# Mutational analysis of a minibinder against a bacterial methyltransferase DNA-binding domain protein

The target was a bacterial methylated-DNA-[protein]-cysteine S-methyltransferase DNA binding domain-containing protein.

Target sequence: MSNISFLEKLQTAPQATFHKLDVVKSKRMAGAQTLYIPSVSDVAETIRKIPKGETKTIEQLRDDLAKIGKADTACPAKTIKYWKWMASLNESPVKYPEYDIPWWRVLKSGKPSRHMPGGIENQLKILKAEGVDIKL

Starting binder sequence: MTREELINKILRLAEVARQSEELRDALAREMRRYSREFDDDWAEDYAEAVEMAPAGNPERFKDIREFFEEELQ

Backbone model:
């Protein structure tokens, strides 16, 4: 059992950072020269803007986050981790407005994720109730 | 290699990879192997993050450790 709550993890997460990529890393990243590592609030805000009946992929969120950070690309690990942490926190009966996001509207590779609360079936059910029918 | 054996290999590589570019390449390669062999596209994102990480950045390896330790449970 973990005694560290998702709330504590979200509240103690580091601030966003900006990095220049050296030549080796830039070549690995299709020529990207700068990297934004987003904060929790960056990720929350980008997800919160997804309207009912719409979805965004992690790649689309990373594009939005790169624009926020004025960088060529954004970190995928912090993006998916903060998405999962906020989704997991939202299973709590106590709601925290700054982390209360429509997590079900985010897709990994265009599909629901087994890492989301209630698994793939639950995410599909919520999306279908919003008029989004994802074929597997 | 079993799923658990591959996860444990990834965790060992992550523990030592902060100090060596060669081990970071190996770590990313094994996480992509996990993504392919066990159909988990999140491991691909962590592999990409390792490739981007500044030298000596401990947060990236903490993220990887947390993810794969949860997968073992």
């Amino acid at each position: 059992m973990s005694n560290i709550s998702f709330l504590e993890k979200l509240q103690t997460a580091p601030q966003a950072t900006f990095h220049k990529l050296d030549v080796v890393k830039s070549k690995r990243m299709a020529g990207a020269q700068t990297l934004y590592i987003p904060s929790v609030s960056d990720v929350a805000e980008t997800i919160r803007k997804i309207p009912k009946g719409e979805t965004k992929t992690i790649e689309q969120l990373r594009d939005d986050l790169a624009k926020i950070g004025k960088a060529d690309t954004a970190c995928p690990a912090k993006t998916i981790k903060y998405w999962k942490w906020m989704a997991s926190l939202n299973e709590s009966p106590v709601k925290y407005p700054e982390y209360d996001i429509p997590w079900w509207r985010v897709l990994k590779s265009g599909k629901p994720s087994r890492h989301m609360p209630g698994g793939i079936e639950n995410q599909l059910k919520i999306l279908k109730a919003e008029g989004v029918d994802i074929k597997l | 290699m079993t799923r658990e054996e591959l996860i444990n290999k990834i965790l060992r590589l992550a523990e030592v990879a902060r100090q060596s570019e060669e081990l970071r390449d190996a770590l990313a390669r094994e996480m992509r192997r996990y993504s392919r062999e066990f159909d988990d596209d999140w491991a691909e994102d962590y592999a990409e993050a390792v490739e981007m990480a500044p030298a000596g950045n401990p947060e990236r390896f903490k993220d990887i450790r947390e993810f794969f330790e949860e997968e073992l449970q």

All structures and mutational effects were predicted by computation, and none was measured experimentally.

## E48K

The prediction for E48K was weaker binding than that of the starting design, which served as the initial reference. Glu48, in binder helix 3, had formed a salt bridge with target Arg62 and rested against target Met29 and Pro76. The mutant could not be placed reliably on the target. Lysine would bring a positive charge near Arg62, so repulsion was a plausible cause. The mutation was discarded.

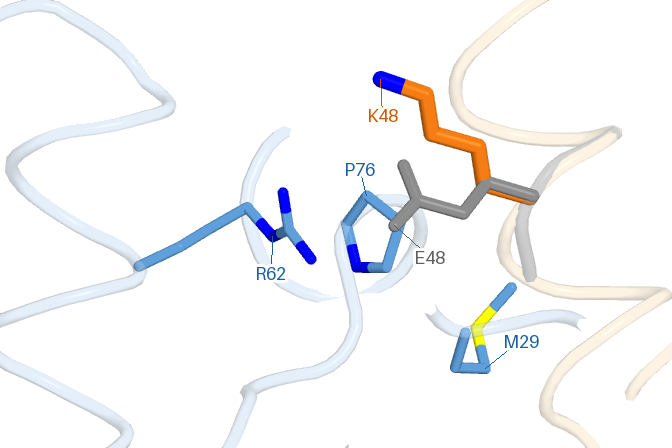
E48K, with the old side chain in gray, the new one in orange, and target Met29, Arg62 and Pro76 in blue. The close-ups each come from a single predicted structure, whose polar contacts are dashed; the text goes by what most predictions agree on, which may be fewer bonds.

## Y46R

If Y46R were made, binding would probably be compromised, and the reference was retained. Tyr46, in binder helix 3, had lain against target Ala77 and Ile80, whereas no dependable binding geometry emerged with arginine. This nonpolar patch presumably suited an aromatic ring better than a flexible, charged side chain.

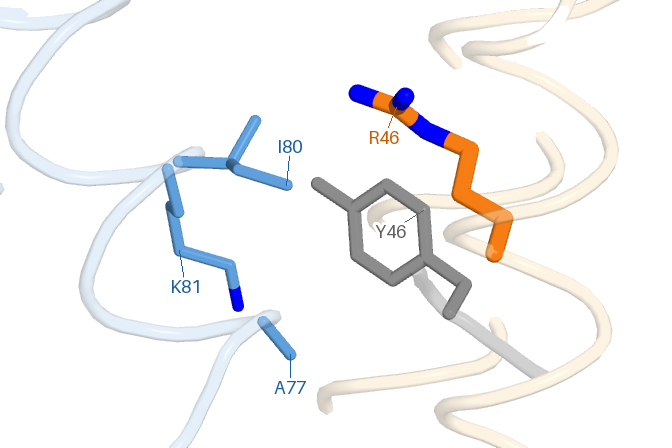
Y46R with target Ala77, Ile80 and Lys81.

## E71T

The predicted affinity with E71T roughly equaled that of the reference, which stayed unchanged. Glu71, in binder helix 4, had formed a salt bridge with target Arg114, while the shorter threonine made no persistent contact. Binder Asp40 gained packing against Arg114, which may have offset the loss.

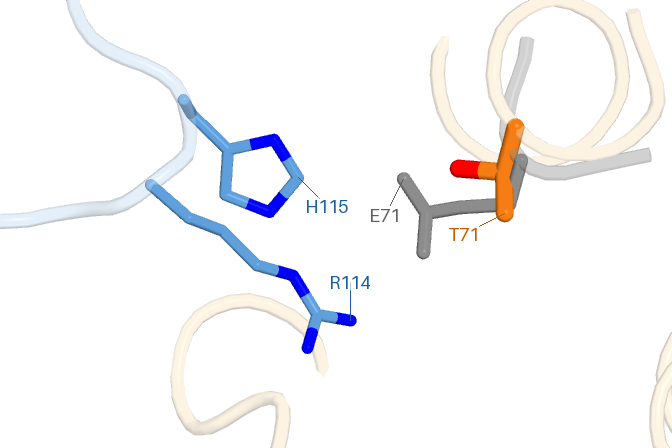
E71T with target Arg114 and His115.

## D63Q

Modelled binding after D63Q was worse than that of the reference, and Asp63 was kept. This aspartate in binder helix 4 had packed against target Lys78 and Lys81 and formed salt bridges with both. The mutant's placement was uncertain. A neutral amide cannot replace those charge pairs, which probably accounted for the decline.

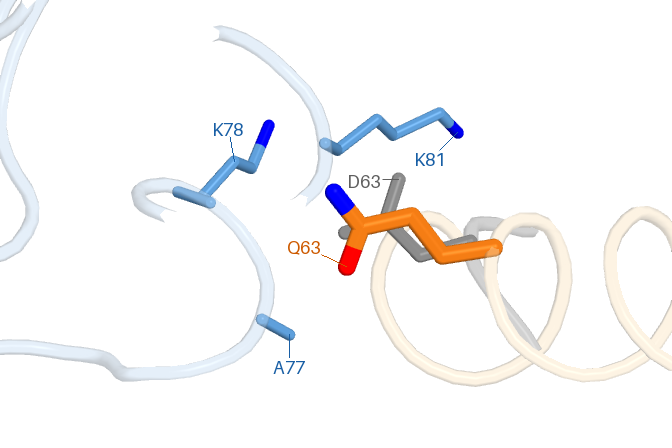
D63Q with target Ala77, Lys78 and Lys81.

## Y46F and E51G

The Y46F/E51G mutant was flagged as probably looser than the reference and was set aside. In binder helix 3, Tyr46 had contacted target Ala77 and Ile80, while Glu51 had only grazed target Lys25, Arg28 and Met29. The new contacts could not be assigned reliably. Loss of the tyrosine hydroxyl, loss of a negative charge or destabilization of the helix by glycine could each have contributed.

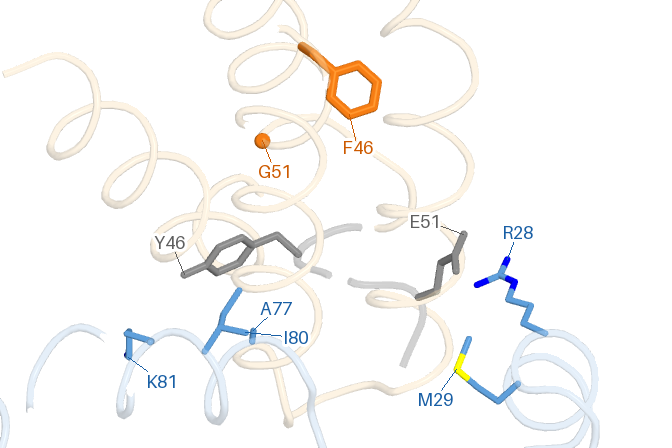
Y46F and E51G, laid onto the earlier design's pose, with target Arg28, Met29, Ala77, Ile80 and Lys81.

## E21H and D25E

For E21H with D25E, the computed call was worse binding, so neither was adopted. In binder helix 2, Glu21 had marginal contact with target Lys25, and Asp25 had formed a salt bridge with target Arg28. The mutant gave no well-defined complex. The longer glutamate may have fitted that bridge poorly, but its effect could not be separated from that of the histidine.

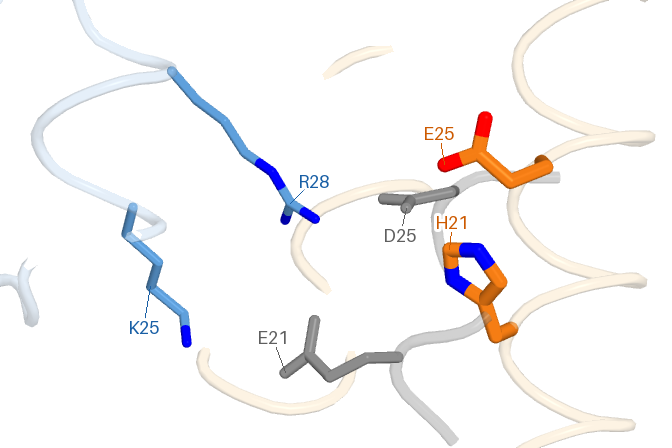
D25E and E21H, laid onto the earlier design's pose, with target Lys25 and Arg28.

## E21Q

If E21Q were introduced, binding would probably be improved, and this mutant became the reference. In binder helix 2, Glu21 had brushed target Lys25, while Gln21 lightly touched both Lys25 and Arg28. Binder Trp42 also lost its packing against target Ser113. These contacts did not explain why removing a negative charge near basic residues helped.

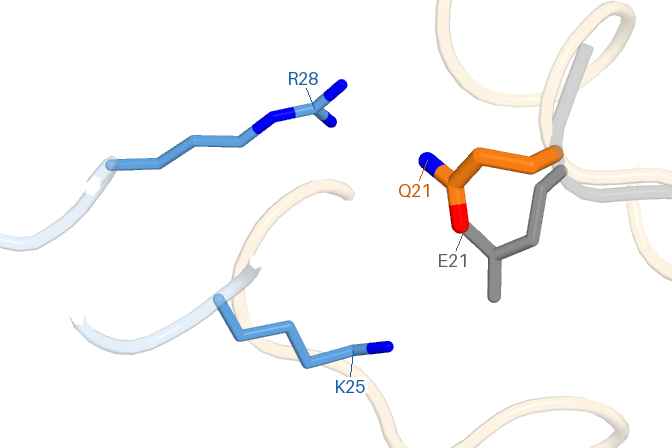
E21Q with target Lys25 and Arg28.

## Q21N

The predicted affinity with Q21N trailed that of the reference, so Gln21 stayed. Asparagine, one methylene shorter, lost the light contacts with target Lys25 and Arg28. Elsewhere, binder Asp41 gained a salt bridge with target Lys108, and binder Trp42 gained packing against Lys108 and Ser113. Side-chain reach may have mattered at position 21, although the contacts offered no clear explanation.

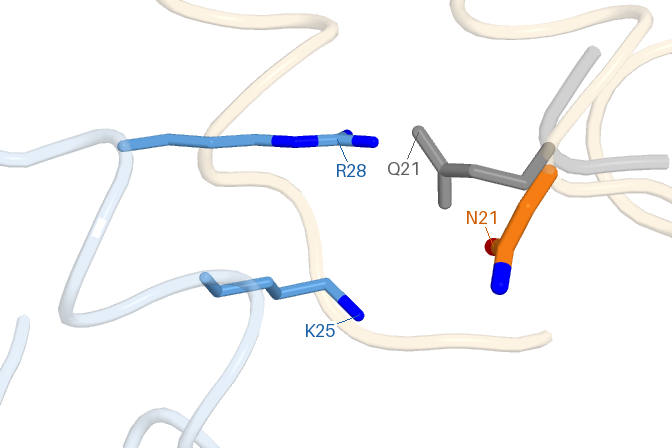
Q21N with target Lys25 and Arg28.

## E48Q and R60M

Computed binding after E48Q and R60M was worse than that of the reference, and the pair was dropped. In binder helix 3, Gln48 kept the contact with target Pro76 but lost the Met29 packing and the Arg62 salt bridge. In binder helix 4, Arg60 had skimmed target Ile37, Cys75 and Ala77, whereas Met60 settled against Ala77. Binder Asp41 gained a salt bridge with target Lys108. Losing the Arg62 bridge may have outweighed these gains, but neither mutation was tested alone.

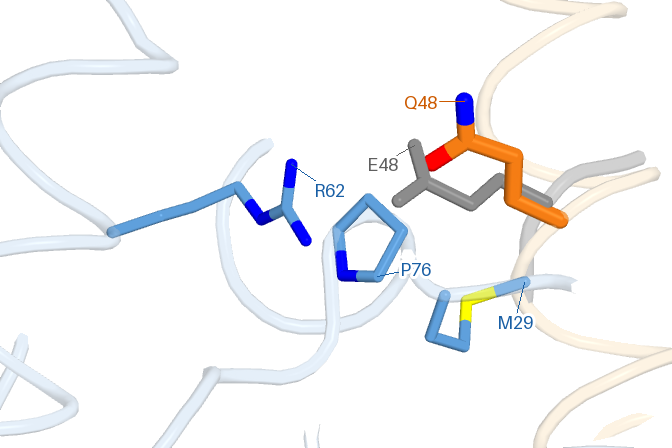
E48Q with target Met29, Arg62 and Pro76.

## P54A

P54A was flagged as probably far looser than the reference and was rejected. Pro54, in the binder loop between helices 3 and 4, had rested against target His19. With alanine, no trustworthy bound arrangement was found. Proline may have supplied both a packing surface and a backbone constraint that held the loop in shape.

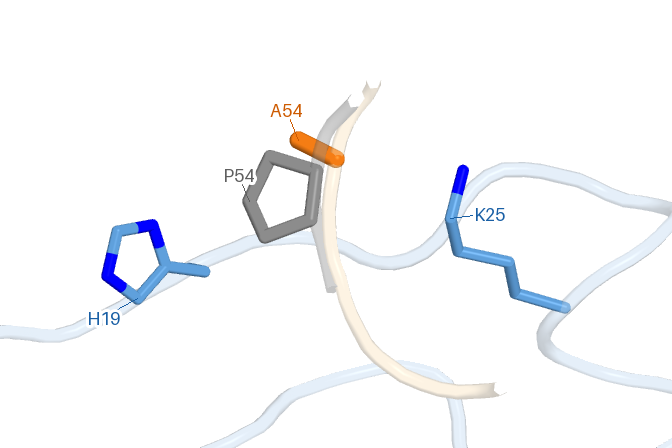
P54A with target His19 and Lys25.

## D41I

The prediction for D41I was much weaker binding, and the reference stood. Asp41, at the start of binder helix 3, had packed against target Lys108 and hydrogen-bonded to target Ser109. The mutant's contacts remained unresolved. The branched, nonpolar side chain of isoleucine cannot form that hydrogen bond and probably suited this polar site poorly.

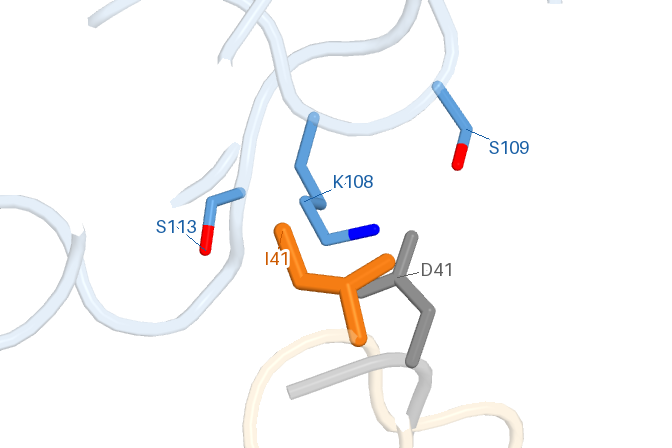
D41I, laid onto the earlier design's pose, with target Lys108, Ser109 and Ser113.

## Q21H and D63E

If Q21H and D63E were combined, binding would probably be compromised, and neither was carried forward. Binder His21 lost the glancing contacts with target Lys25 and Arg28. In binder helix 4, Glu63 preserved the packing and salt bridges with target Lys78 and Lys81, but Glu66 lost a salt bridge with target Lys9. Conserving the charge at position 63 was thus not enough in this pair, although either mutation could have been responsible.

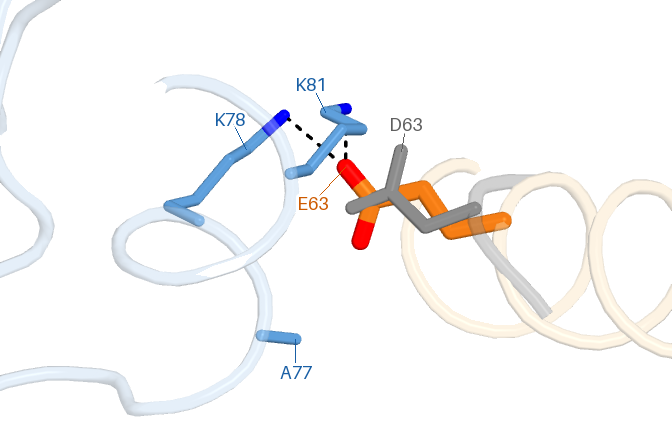
D63E with target Ala77, Lys78 and Lys81.

## D41W

The expected affinity with D41W fell far below that of the reference, and Asp41 was again retained. The binder aspartate had engaged target Lys108 and Ser109, whereas the tryptophan mutant could not be positioned with confidence. Together with D41I, this suggested that the site did not accept hydrophobic bulk in place of a carboxylate.

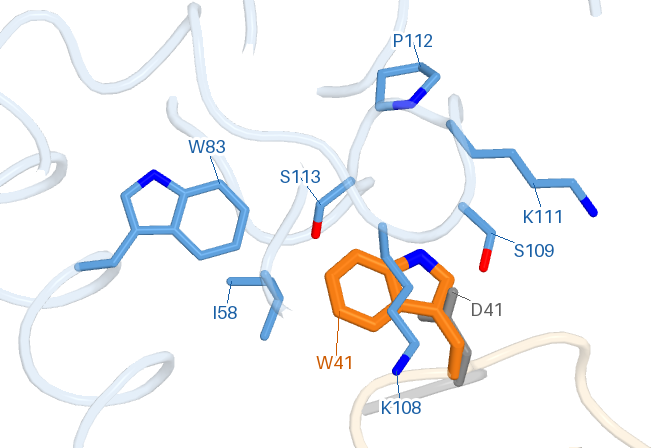
D41W with surrounding target residues, including Trp83, Lys108, Ser109 and Ser113.

## E51D

Predicted binding after E51D was better than that of the reference, and the mutation was carried forward alongside E21Q. Glu51, in binder helix 3, had made only faint contact with target Lys25, Arg28 and Met29. Asp51 packed against Arg28 and formed a salt bridge with it, suggesting that the shorter side chain positioned the same charge more favorably. Target Lys108 also gained a salt bridge with binder Asp41 and packing from binder Trp42.

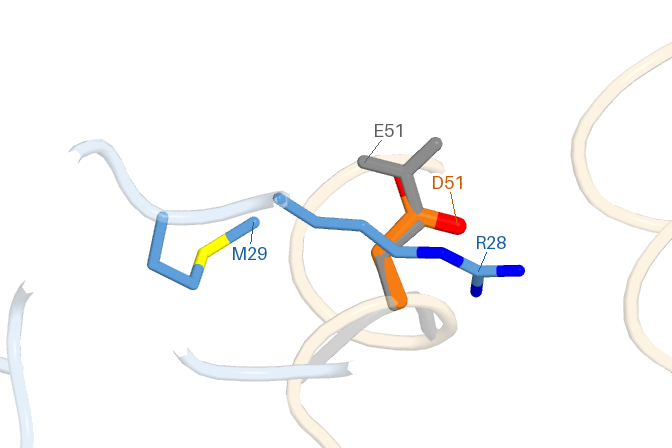
E51D with target Arg28 and Met29.

## D41E and A55D

The D41E/A55D mutant was flagged as probably tighter than the reference and replaced it. Binder Glu41 kept the packing against target Lys108 and the hydrogen bond to Ser109 but lost the Lys108 salt bridge, and binder Trp42 no longer lay against that lysine. In the binder loop after helix 3, Ala55 had made no lasting contact, whereas Asp55 formed a salt bridge with target Lys25 despite lying near the like-charged target Asp22. The new bridge was a possible source of the gain, but neither mutation was isolated.

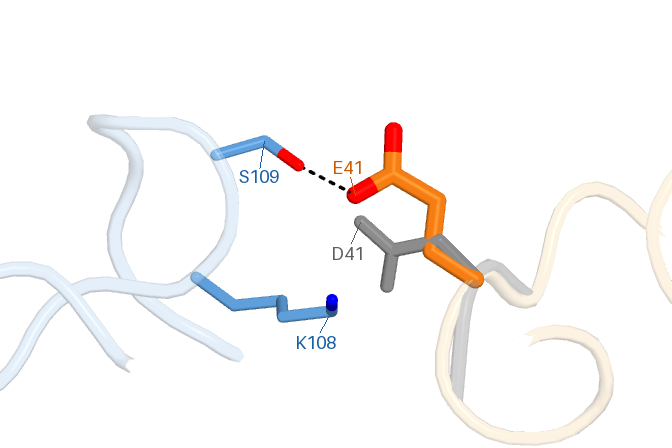
D41E with target Lys108 and Ser109.

## L6A, E41D, E48Q and A49W

For L6A, E41D, E48Q and A49W together, the computed call was better binding, and all four entered the reference. Position 6, in binder helix 1, had no stable target contact before or after. Restoring binder Asp41 recovered the salt bridge with target Lys108, while binder Gln48 kept target Pro76 but gave up Met29 and Arg62. Next to it in helix 3, Ala49 had scarcely reached target Cys75, Pro76 and Ala77, whereas Trp49 lay against Ile37, Cys75, Ala77 and Lys78.

Elsewhere, binder Trp42 and Met52 gained packing against target Lys108 and Cys75, respectively. Binder Glu59 and Asp63 lost packing against target Pro14 and Lys78, respectively, and binder Glu66 lost a salt bridge with target Lys81. Covering a largely nonpolar patch with the indole ring may have helped offset the losses, but the gain could be assigned only to the combination.

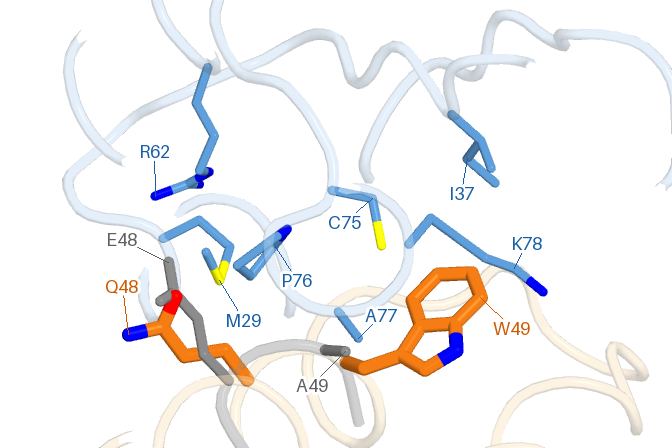
A49W and E48Q with target Met29, Ile37, Arg62, Cys75, Pro76, Ala77 and Lys78.

## D40Q and E71Y

If D40Q and E71Y were made, binding would probably be weakened, so the reference was kept. In the binder loop before helix 3, Gln40 retained the hydrogen bond to target His115 but lost packing against it and the salt bridge with target Arg114. In binder helix 4, Tyr71 also gave up an Arg114 bridge, while keeping a hydrogen bond to His115 and adding packing there.

Binder Asp41 lost its packing against target Lys108 and its hydrogen bond to Ser109. Conversely, binder Asp39 gained a backbone hydrogen bond to Arg114, binder Glu66 paired with target Lys9, and binder Arg3 no longer sat near the like-charged Arg114. Since E71T alone had been tolerated in an earlier background, removing both acidic partners of Arg114 was a plausible but unproven cause.

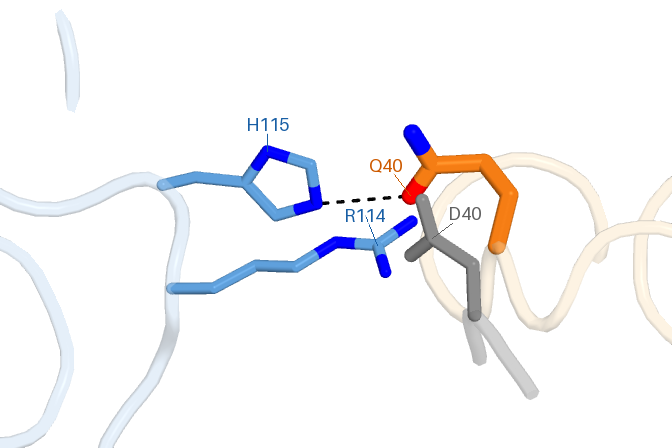
D40Q with target Arg114 and His115.

## Final design and target preferences

The best design carried L6A, E21Q, E48Q, A49W, E51D and A55D. It was predicted to bind far better than the starting design, and its interface was modelled with confidence.

Final binder sequence: MTREEAINKILRLAEVARQSQELRDALAREMRRYSREFDDDWAEDYAQWVDMAPDGNPERFKDIREFFEEELQ

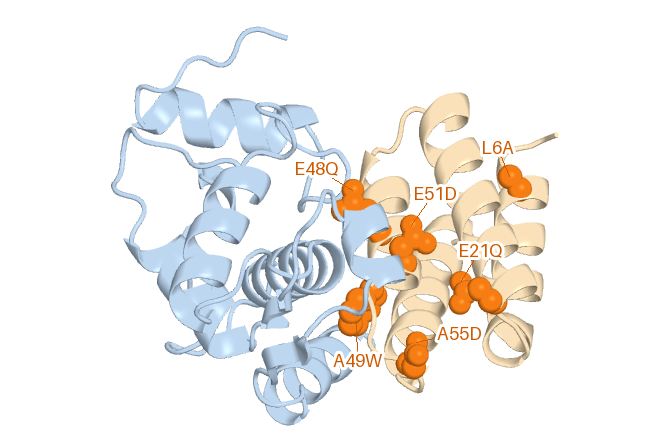
The whole final complex, with the target in pale blue, the binder in pale orange and the side chains that differ from the start as orange spheres.

The predictions favored a binder with an aromatic and hydrophobic core along helix 3. Binder Trp42 lay against target Ile80, Trp83, Lys84, Lys108, His115 and Met116, and binder Tyr46 covered Ala77 and Ile80. Binder Trp49 and Met52 extended this surface over target Met29, Leu35, Ile37 and Cys75 through Lys78. Trp42 and Met52 were never mutated, so their importance was inferred from contacts alone.

Around this core, the predictions favored acidic binder residues facing basic target residues: Asp25 and Asp51 at Arg28, Asp55 at Lys25, Asp41 and Asp45 at Lys108, Asp63 at Lys78 and Lys81, and Asp40, with the more dispensable Glu71, at Arg114. Length mattered as well as charge, with aspartate preferred to glutamate at binder position 51 and glutamine to asparagine or glutamate at position 21.

The binder changes to avoid, according to the predictions, were a positive charge at position 46 or 48, hydrophobic bulk at 41, a neutral amide at 63, loss of the loop proline at 54 and, less certainly, removal of both carboxylates facing target Arg114.